# Mutating a minibinder against a Thermoprotei BFN domain

The target was a BFN domain-containing protein from Thermoprotei, and the starting design was a 94-residue minibinder. All structures and binding outcomes here were computed, not measured.

Target: MVDVEEYSRNKLIKIVDIYPYITPSPVQVPVLQCELEDGRIFTLYYIPMDVMMGIMRLRGEEEFINDRETFFEIIQLFKEDLRSLRDKIEMIVIDELNKETNLYTARIYIRGDGYKIVKKMVPSHALFLAYLLGVPAYVKSELIDEQEKNTSESSSEETY

Starting design: GFNFSRAQRRALRRGVRQAKRVARRLRDSGGRAPDPFSFDDDDDDGDYRYRFYQSRDDKAPWFEIIDPSLDLYVRLKVTDDPDELDEIAERILN

Co-folded model of the target and the binder:
Amino acid sequence: MVDVEEYSRNKLIKIVDIYPYITPSPVQVPVLQCELEDGRIFTLYYIPMDVMMGIMRLRGEEEFINDRETFFEIIQLFKEDLRSLRDKIEMIVIDELNKETNLYTARIYIRGDGYKIVKKMVPSHALFLAYLLGVPAYVKSELIDEQEKNTSESSSEETY
Amino acid sequence: GFNFSRAQRRALRRGVRQAKRVARRLRDSGGRAPDPFSFDDDDDDGDYRYRFYQSRDDKAPWFEIIDPSLDLYVRLKVTDDPDELDEIAERILN
């Protein structure tokens, strides 16, 4: 049970930029670091490498061209053709953490001719889509609060 | 169409049926949306509900079909034409 107005009352924090990188030694982990509108940071860890490389290309940071490109690289060739999909996606919200698996879930809010539908999505894929299309993306404030507590105690429990 | 489980499809079809009842009442009453509580579904088996929804960002009301136990969240435009709702349901389910 969710809508945009209800999420506003539950305090959704907008993602203003996304920084992909690999953490330094001793364990190299691909991450997406989300810069939030209130100055805080929310991070997804252990994201798929092809998503990370896709976002790096969107940011103009990837200079190496793979021999065989992934979906996240190829789909960008059609970015202008896909702009009409932006109007069909109201927003993307990271709003759930399963504490047994340490996996976050995103929800995508879709509007069509005479209808609106909400679907669950893998968060890193949702953020790639938001970046590609310029769709607004948010994180539920309680998830940010929880991540800050866990980071001060142990970062090894974080997964996307 | 969208991927829905068998249970979600049943719930959605019930919701469309209720939305069509609203549409006929609107046609008969000259266009005013009825009180949401008067449209409770008699086939319900849980947290299933129907209501009108309007936000600051959307000037028109929506007919909501919500079942949290099924992670089902669908809104249909409010209309006085039941055939229009069949067309919308076709777009969603097929």

The binder's third strand lay alongside the target, with Y73, R75 and K77 making backbone hydrogen bonds to target V118, K116 and G114. Around this pairing, binder F2, F4, W62, V74, I88 and I92 covered the target's G114–K119 stretch, while D58, D71 and R91 formed salt bridges.

A script chose the mutations, and each mutant was built on and compared with the incumbent, the best design so far.

1. D58Y/D71Y/R75L altered loop residues D58 and D71, salt-bridged to target K116 and R107, and strand residue R75, paired with target K116. In this binder, the mutations sharply reduced predicted binding. No reliable pose emerged, perhaps because both salt bridges gave way to bulky rings.

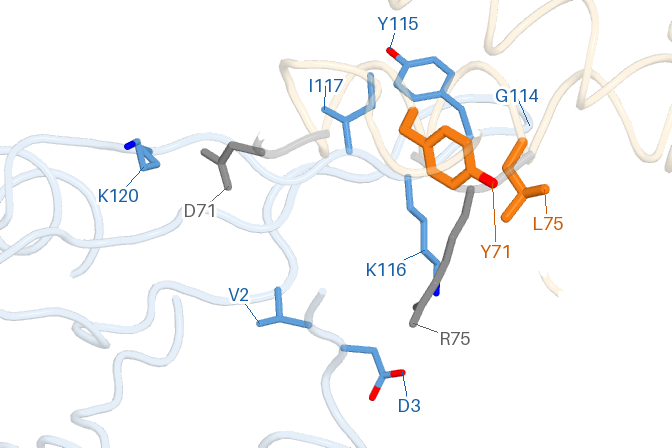
R75L and D71Y overlaid on the incumbent's pose near target K116 and K120, with old side chains gray, new ones orange and target residues blue. The close-ups each come from a single predicted structure, whose polar contacts are dashed; the text follows the consensus of the predictions, so the two can differ.

2. F4D/I66V/I88L changed F4, resting on target I117 and K119, I66, without a steady contact, and helical I88, against target G114 and Y115. Predicted binding, given these mutations, dropped steeply. The model found no convincing placement. Putting a charge against target I117 was a plausible cause.

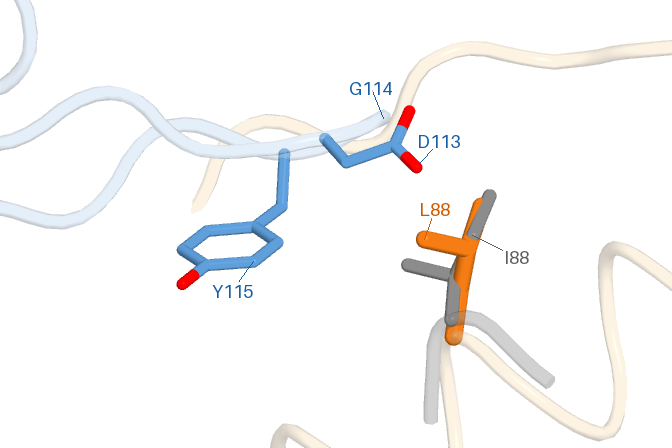
I88L overlaid on the incumbent's pose beside target D113, G114 and Y115.

3. E64R/Y73R replaced second-strand E64, which had no lasting contact, and Y73, which lay on target V118. Due to the pair, the modelled interaction was undermined. The binder shifted, and R64 grazed target V4. R73 kept the backbone pairing and hydrogen-bonded to target Y109, but approached positively charged target R107. Either arginine could have been responsible.

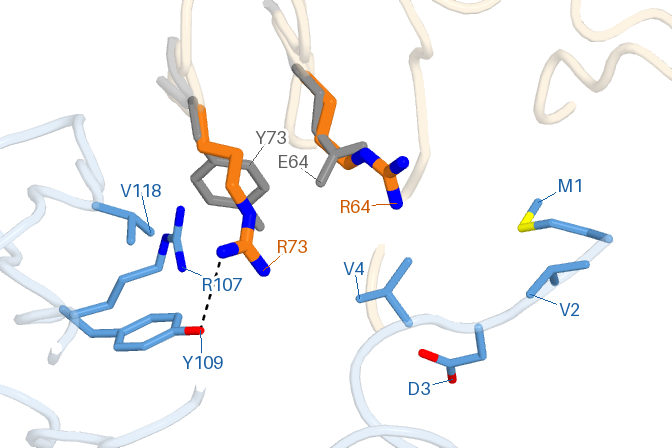
Y73R and E64R with target V4, R107, Y109 and V118.

4. W62E/I92A removed the second-strand tryptophan covering target G114, Y115 and K116, and a helical isoleucine touching target Y115 and I117. In this binder, the pair greatly weakened predicted binding. The pose became uncertain, probably because much nonpolar cover was lost.

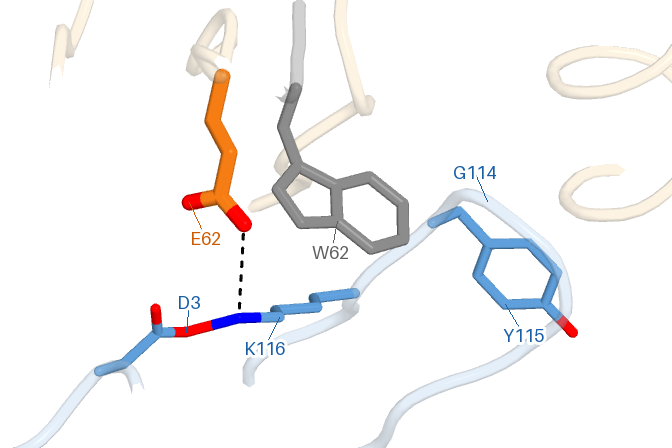
W62E beside target G114, Y115 and K116.

5. F2Y/D71N/R75D changed F2, nestled against target I110, Y115, I117 and K119, along with salt-bridging D71 and R75, whose charge sat near target K116. Predicted binding, given this trio, rose strongly, and it became the incumbent. In a shifted pose, Y2 hydrogen-bonded to target Y115, N71 hydrogen-bonded with target K119 and K120, and D75 kept the strand pairing. New hydrogen bonds and relief of repulsion apparently outweighed losses that included D58's salt bridge, though no single mutation could be credited.

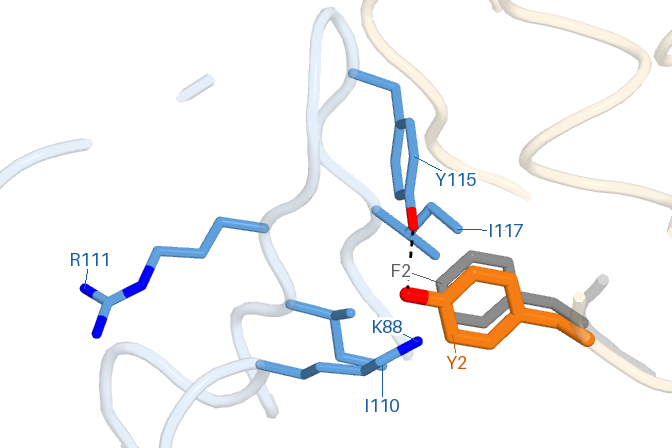
F2Y near target I110, Y115 and I117, with the old binder overlaid on the new pose.

6. N71G/D75A stripped the asparagine bonded to target K119 and K120 and shortened the aspartate opposite target K116. Due to these mutations, the predicted interaction was severely undermined. A75 retained its backbone bond while G71 lost contact, making position 71 the likelier cause.

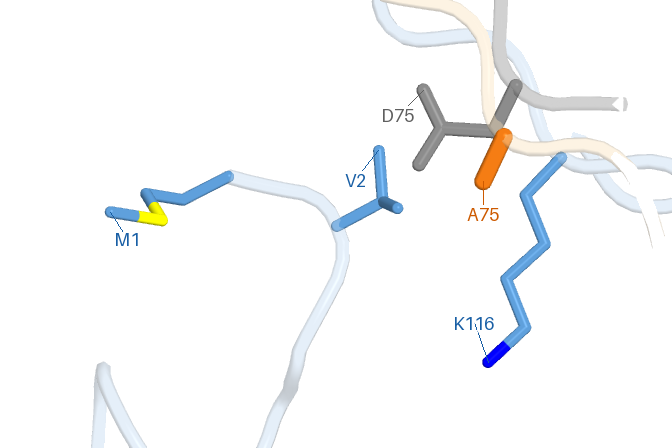
D75A with target M1, V2 and K116.

7. L70F/R91Y changed a loop leucine brushing target K119 and the helical arginine salt-bridged to target D113. In this binder, they cut predicted binding heavily. F70 made no stable contact, Y91 settled on target Y115, and binder N71 lost its hydrogen bonds. Disturbing that loop may have mattered alongside the lost salt bridge.

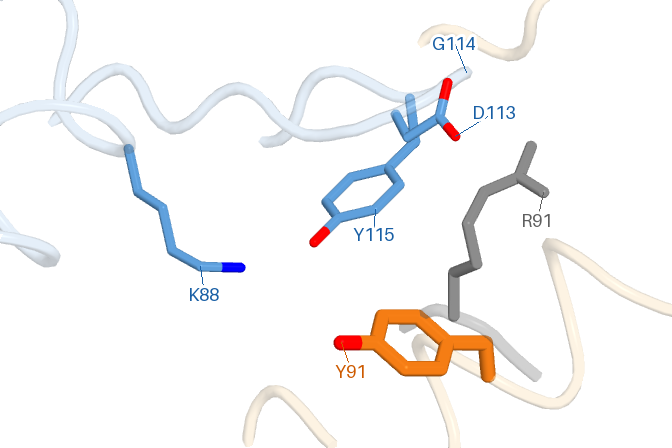
R91Y with target D113, G114 and Y115.

8. W62E/N71Q/R91H altered the contacts with target G114–K116, K119–K120 and D113, respectively. Predicted binding, given all three, plunged. No dependable pose remained, so the cost could not be divided among them.

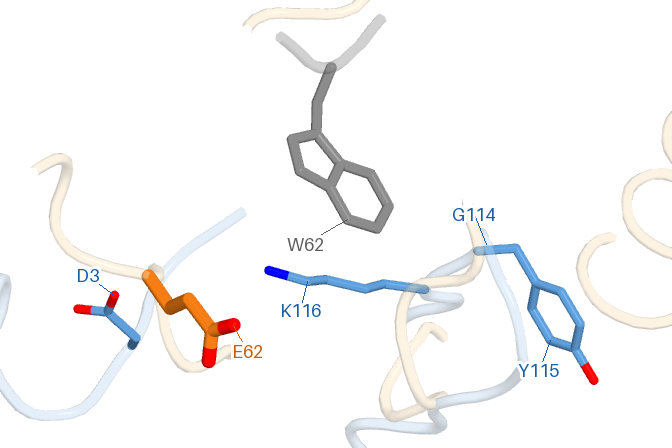
W62E overlaid on the incumbent's pose near target G114, Y115 and K116.

9. W62Y/N71Q put a smaller ring over target G114–K116 and lengthened the amide beside target K119 and K120. Due to the pair, the computed interaction was badly undermined. The binder moved, Y62 no longer covered target G114, and Q71 lost the hydrogen bonds. Size seemed to matter even where the chemistry was similar.

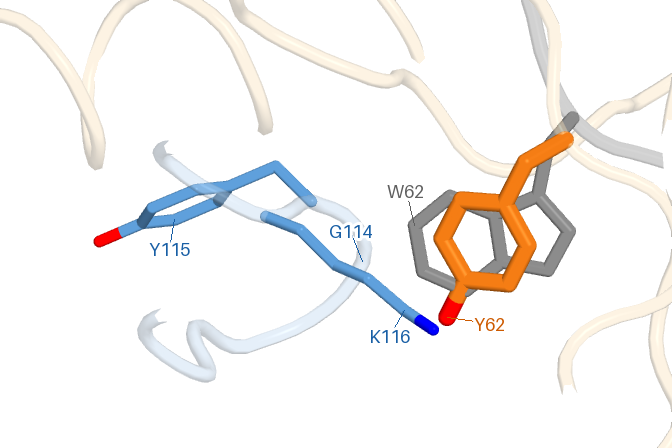
W62Y near target G114, Y115 and K116, with the old binder overlaid on the new pose.

10. V74R/K77T changed third-strand residues lying against target I117 and G114. In this binder, they markedly reduced predicted binding. The complex could not be placed with confidence. A long, charged arginine probably fitted poorly where valine had met isoleucine.

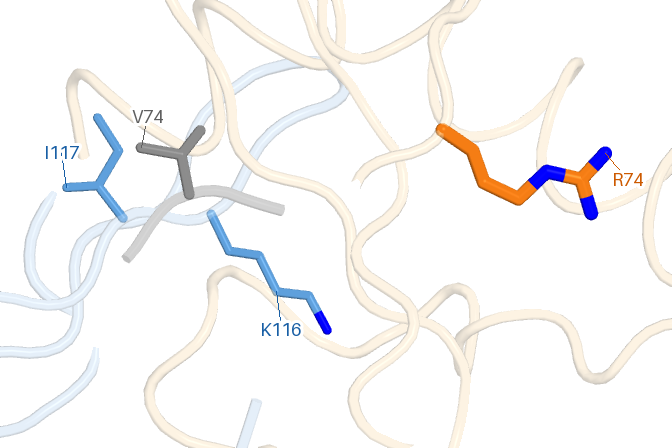
V74R overlaid on the incumbent's pose beside target K116 and I117.

11. D75Y/R91Q replaced the aspartate paired with target K116 and the arginine bound to target D113. Predicted binding, given both, stayed about level, and the incumbent was kept. Y75 preserved the backbone bond and leaned on target K116 and V118, while Q91 only skimmed target D113 and Y115. Either the salt bridge was dispensable or the new packing compensated.

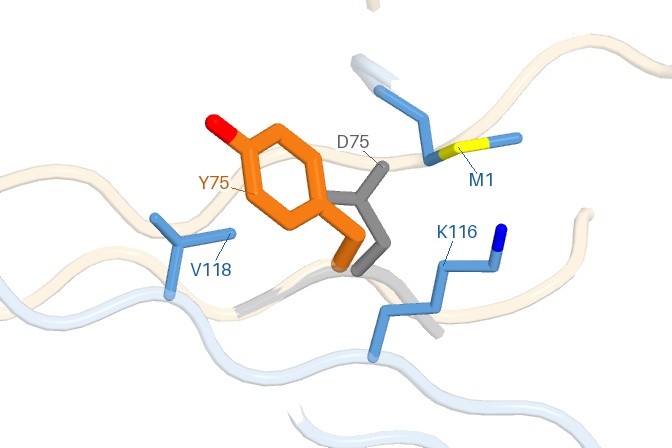
D75Y with target M1, K116 and V118.

12. Y2A/D75E/R91A changed the ring on target I110, Y115 and I117, the aspartate opposite target K116, and the partner of target D113. Due to these mutations, the predicted interaction weakened greatly. E75 stayed paired, but both alanines lost contact, and binder N71's hydrogen bonds vanished. Removing Y2's broad packing was a likely contributor.

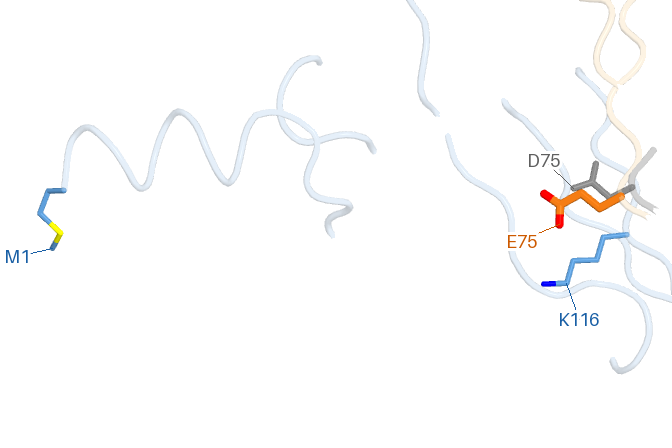
D75E with target M1 and K116.

13. E64D/N71Q shortened E64, which lacked a steady target contact, and extended N71, bonded to target K119 and K120. In this binder, the pair sharply lowered predicted binding. D64 stayed out of contact and Q71 merely brushed target K120. Glutamine's extra carbon again seemed to spoil the hydrogen-bond geometry, although E64D may have contributed.

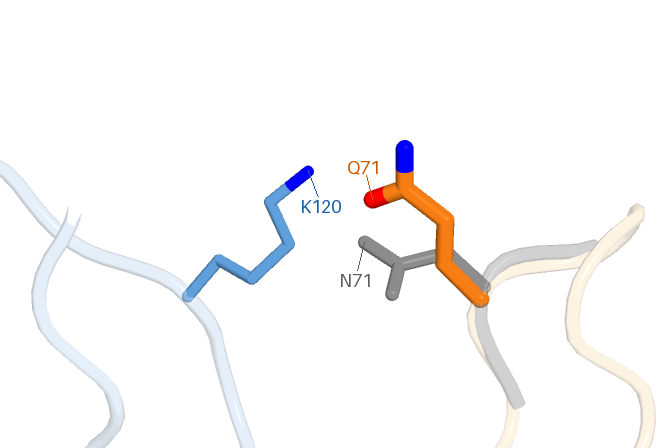
N71Q near target K120, with the old binder overlaid on the new pose.

14. D57Y/D75Y replaced a loop aspartate near the like-charged target D3 and the aspartate paired with target K116. Predicted binding, given these tyrosines, was essentially unchanged, so the incumbent remained. Y57 made no lasting contact, and Y75 again lay on target K116 and V118. Position 75 apparently did not require a negative charge.

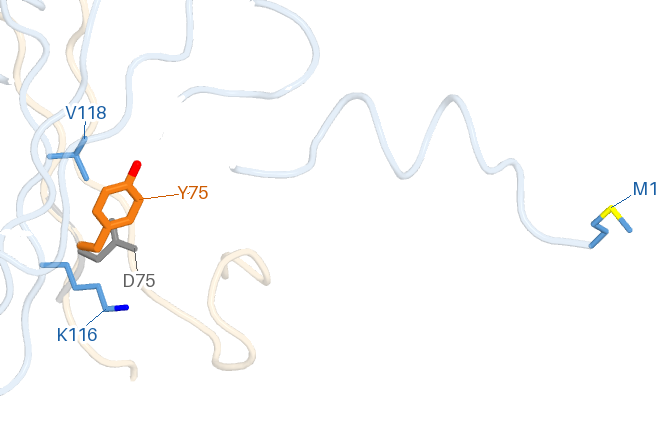
D75Y alongside target M1, K116 and V118.

15. F4I/L76A shrank the loop ring on target I117 and K119 and a strand leucine grazing target G114 and Y115. Due to the pair, the modelled interaction was deeply undermined. No trustworthy pose resulted. Isoleucine may have been a poor substitute for the ring, or L76 may have supported the binder's fold.

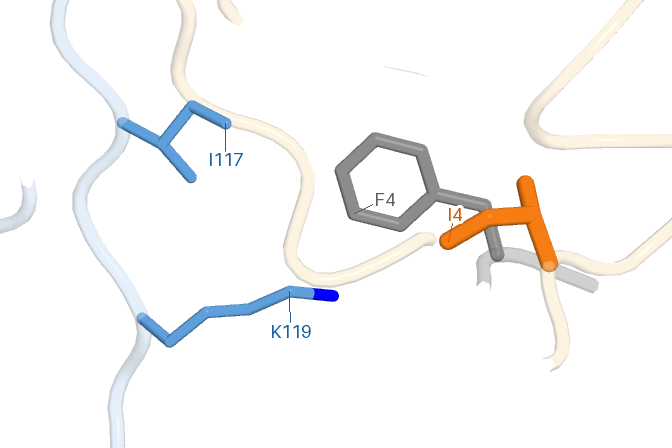
F4I overlaid on the incumbent's pose near target I117 and K119.

16. Y2D/I88R put charges in place of two residues packed around target Y115. In this binder, they drastically reduced predicted binding. The model could not settle on a pose, consistent with the cost of burying charges on a largely nonpolar patch.

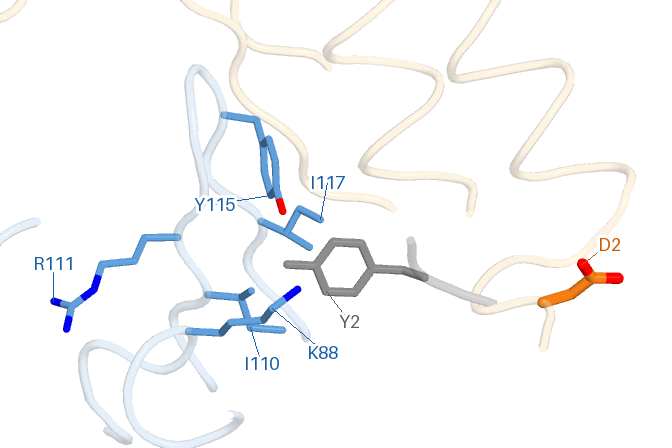
Y2D overlaid on the incumbent's pose near target I110, Y115 and I117.

17. Q8S/E64L changed first-helix Q8, in faint contact with target K119, and E64, with no steady partner. Predicted binding, given the pair, fell a long way. The pose shifted, and neither new residue held a contact. The contacts did not explain so large a loss.

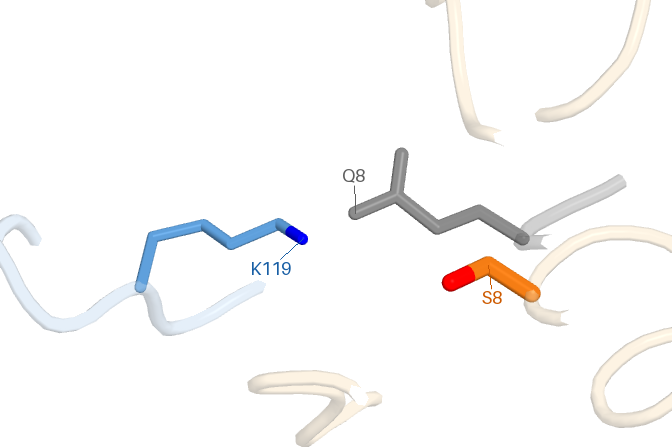
Q8S with target K119.

18. D44P/Y73R changed a loop aspartate with no steady target contact and the tyrosine paired with target V118. Due to these mutations, the predicted interaction was reinforced, and this mutant became the incumbent. R73 kept the pairing and packing despite nearby target R107, while P44 made no stable contact. Proline may have stiffened its loop, but the contacts offered no clear explanation. Y73R had accompanied a predicted loss in mutant 3, so its effect remained unresolved.

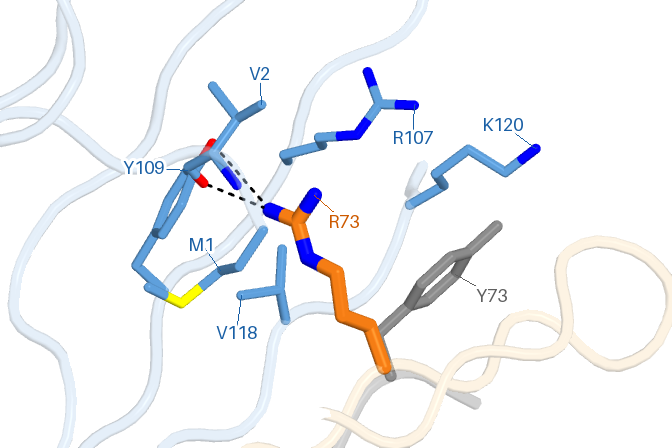
Y73R with target R107, Y109, V118 and K120.

The best design overall carried F2Y/D44P/D71N/Y73R/R75D, from mutants 5 and 18. Its interface was modelled with confidence, and its predicted binding was far better than the starting design's.

Final design: GYNFSRAQRRALRRGVRQAKRVARRLRDSGGRAPDPFSFDDDDPDGDYRYRFYQSRDDKAPWFEIIDPSLNLRVDLKVTDDPDELDEIAERILN

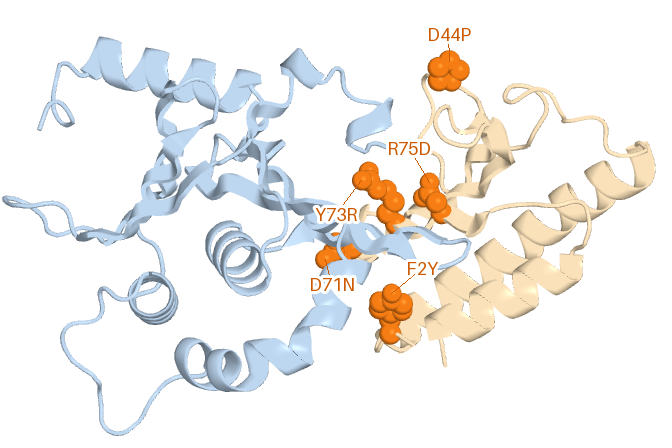
The final complex, with the target pale blue, the binder pale orange and side chains that differ from the start as orange spheres.

Because mutations always came in groups, preferences at single positions are inferences. The predictions favored a binder strand pairing with target V118, K116 and G114 through positions 73, 75 and 77. Side chains there had some freedom: tyrosine or arginine served at 73, and aspartate or tyrosine at 75.

Around target I110, Y115 and I117, the predictions favored aromatic and nonpolar cover from binder Y2, F4, W62, V74, I88 and I92. Beside target K119 and K120, they favored asparagine at 71 over glycine or glutamine. Binder R91 complemented target D113, although glutamine was tolerated alongside Y75.

The changes to avoid, on these predictions, were adding charge to the nonpolar cover, shrinking its rings and disturbing the loop around N71. Binder E64 also seemed best left alone, since every mutant that replaced it fared worse despite its lack of a steady target contact.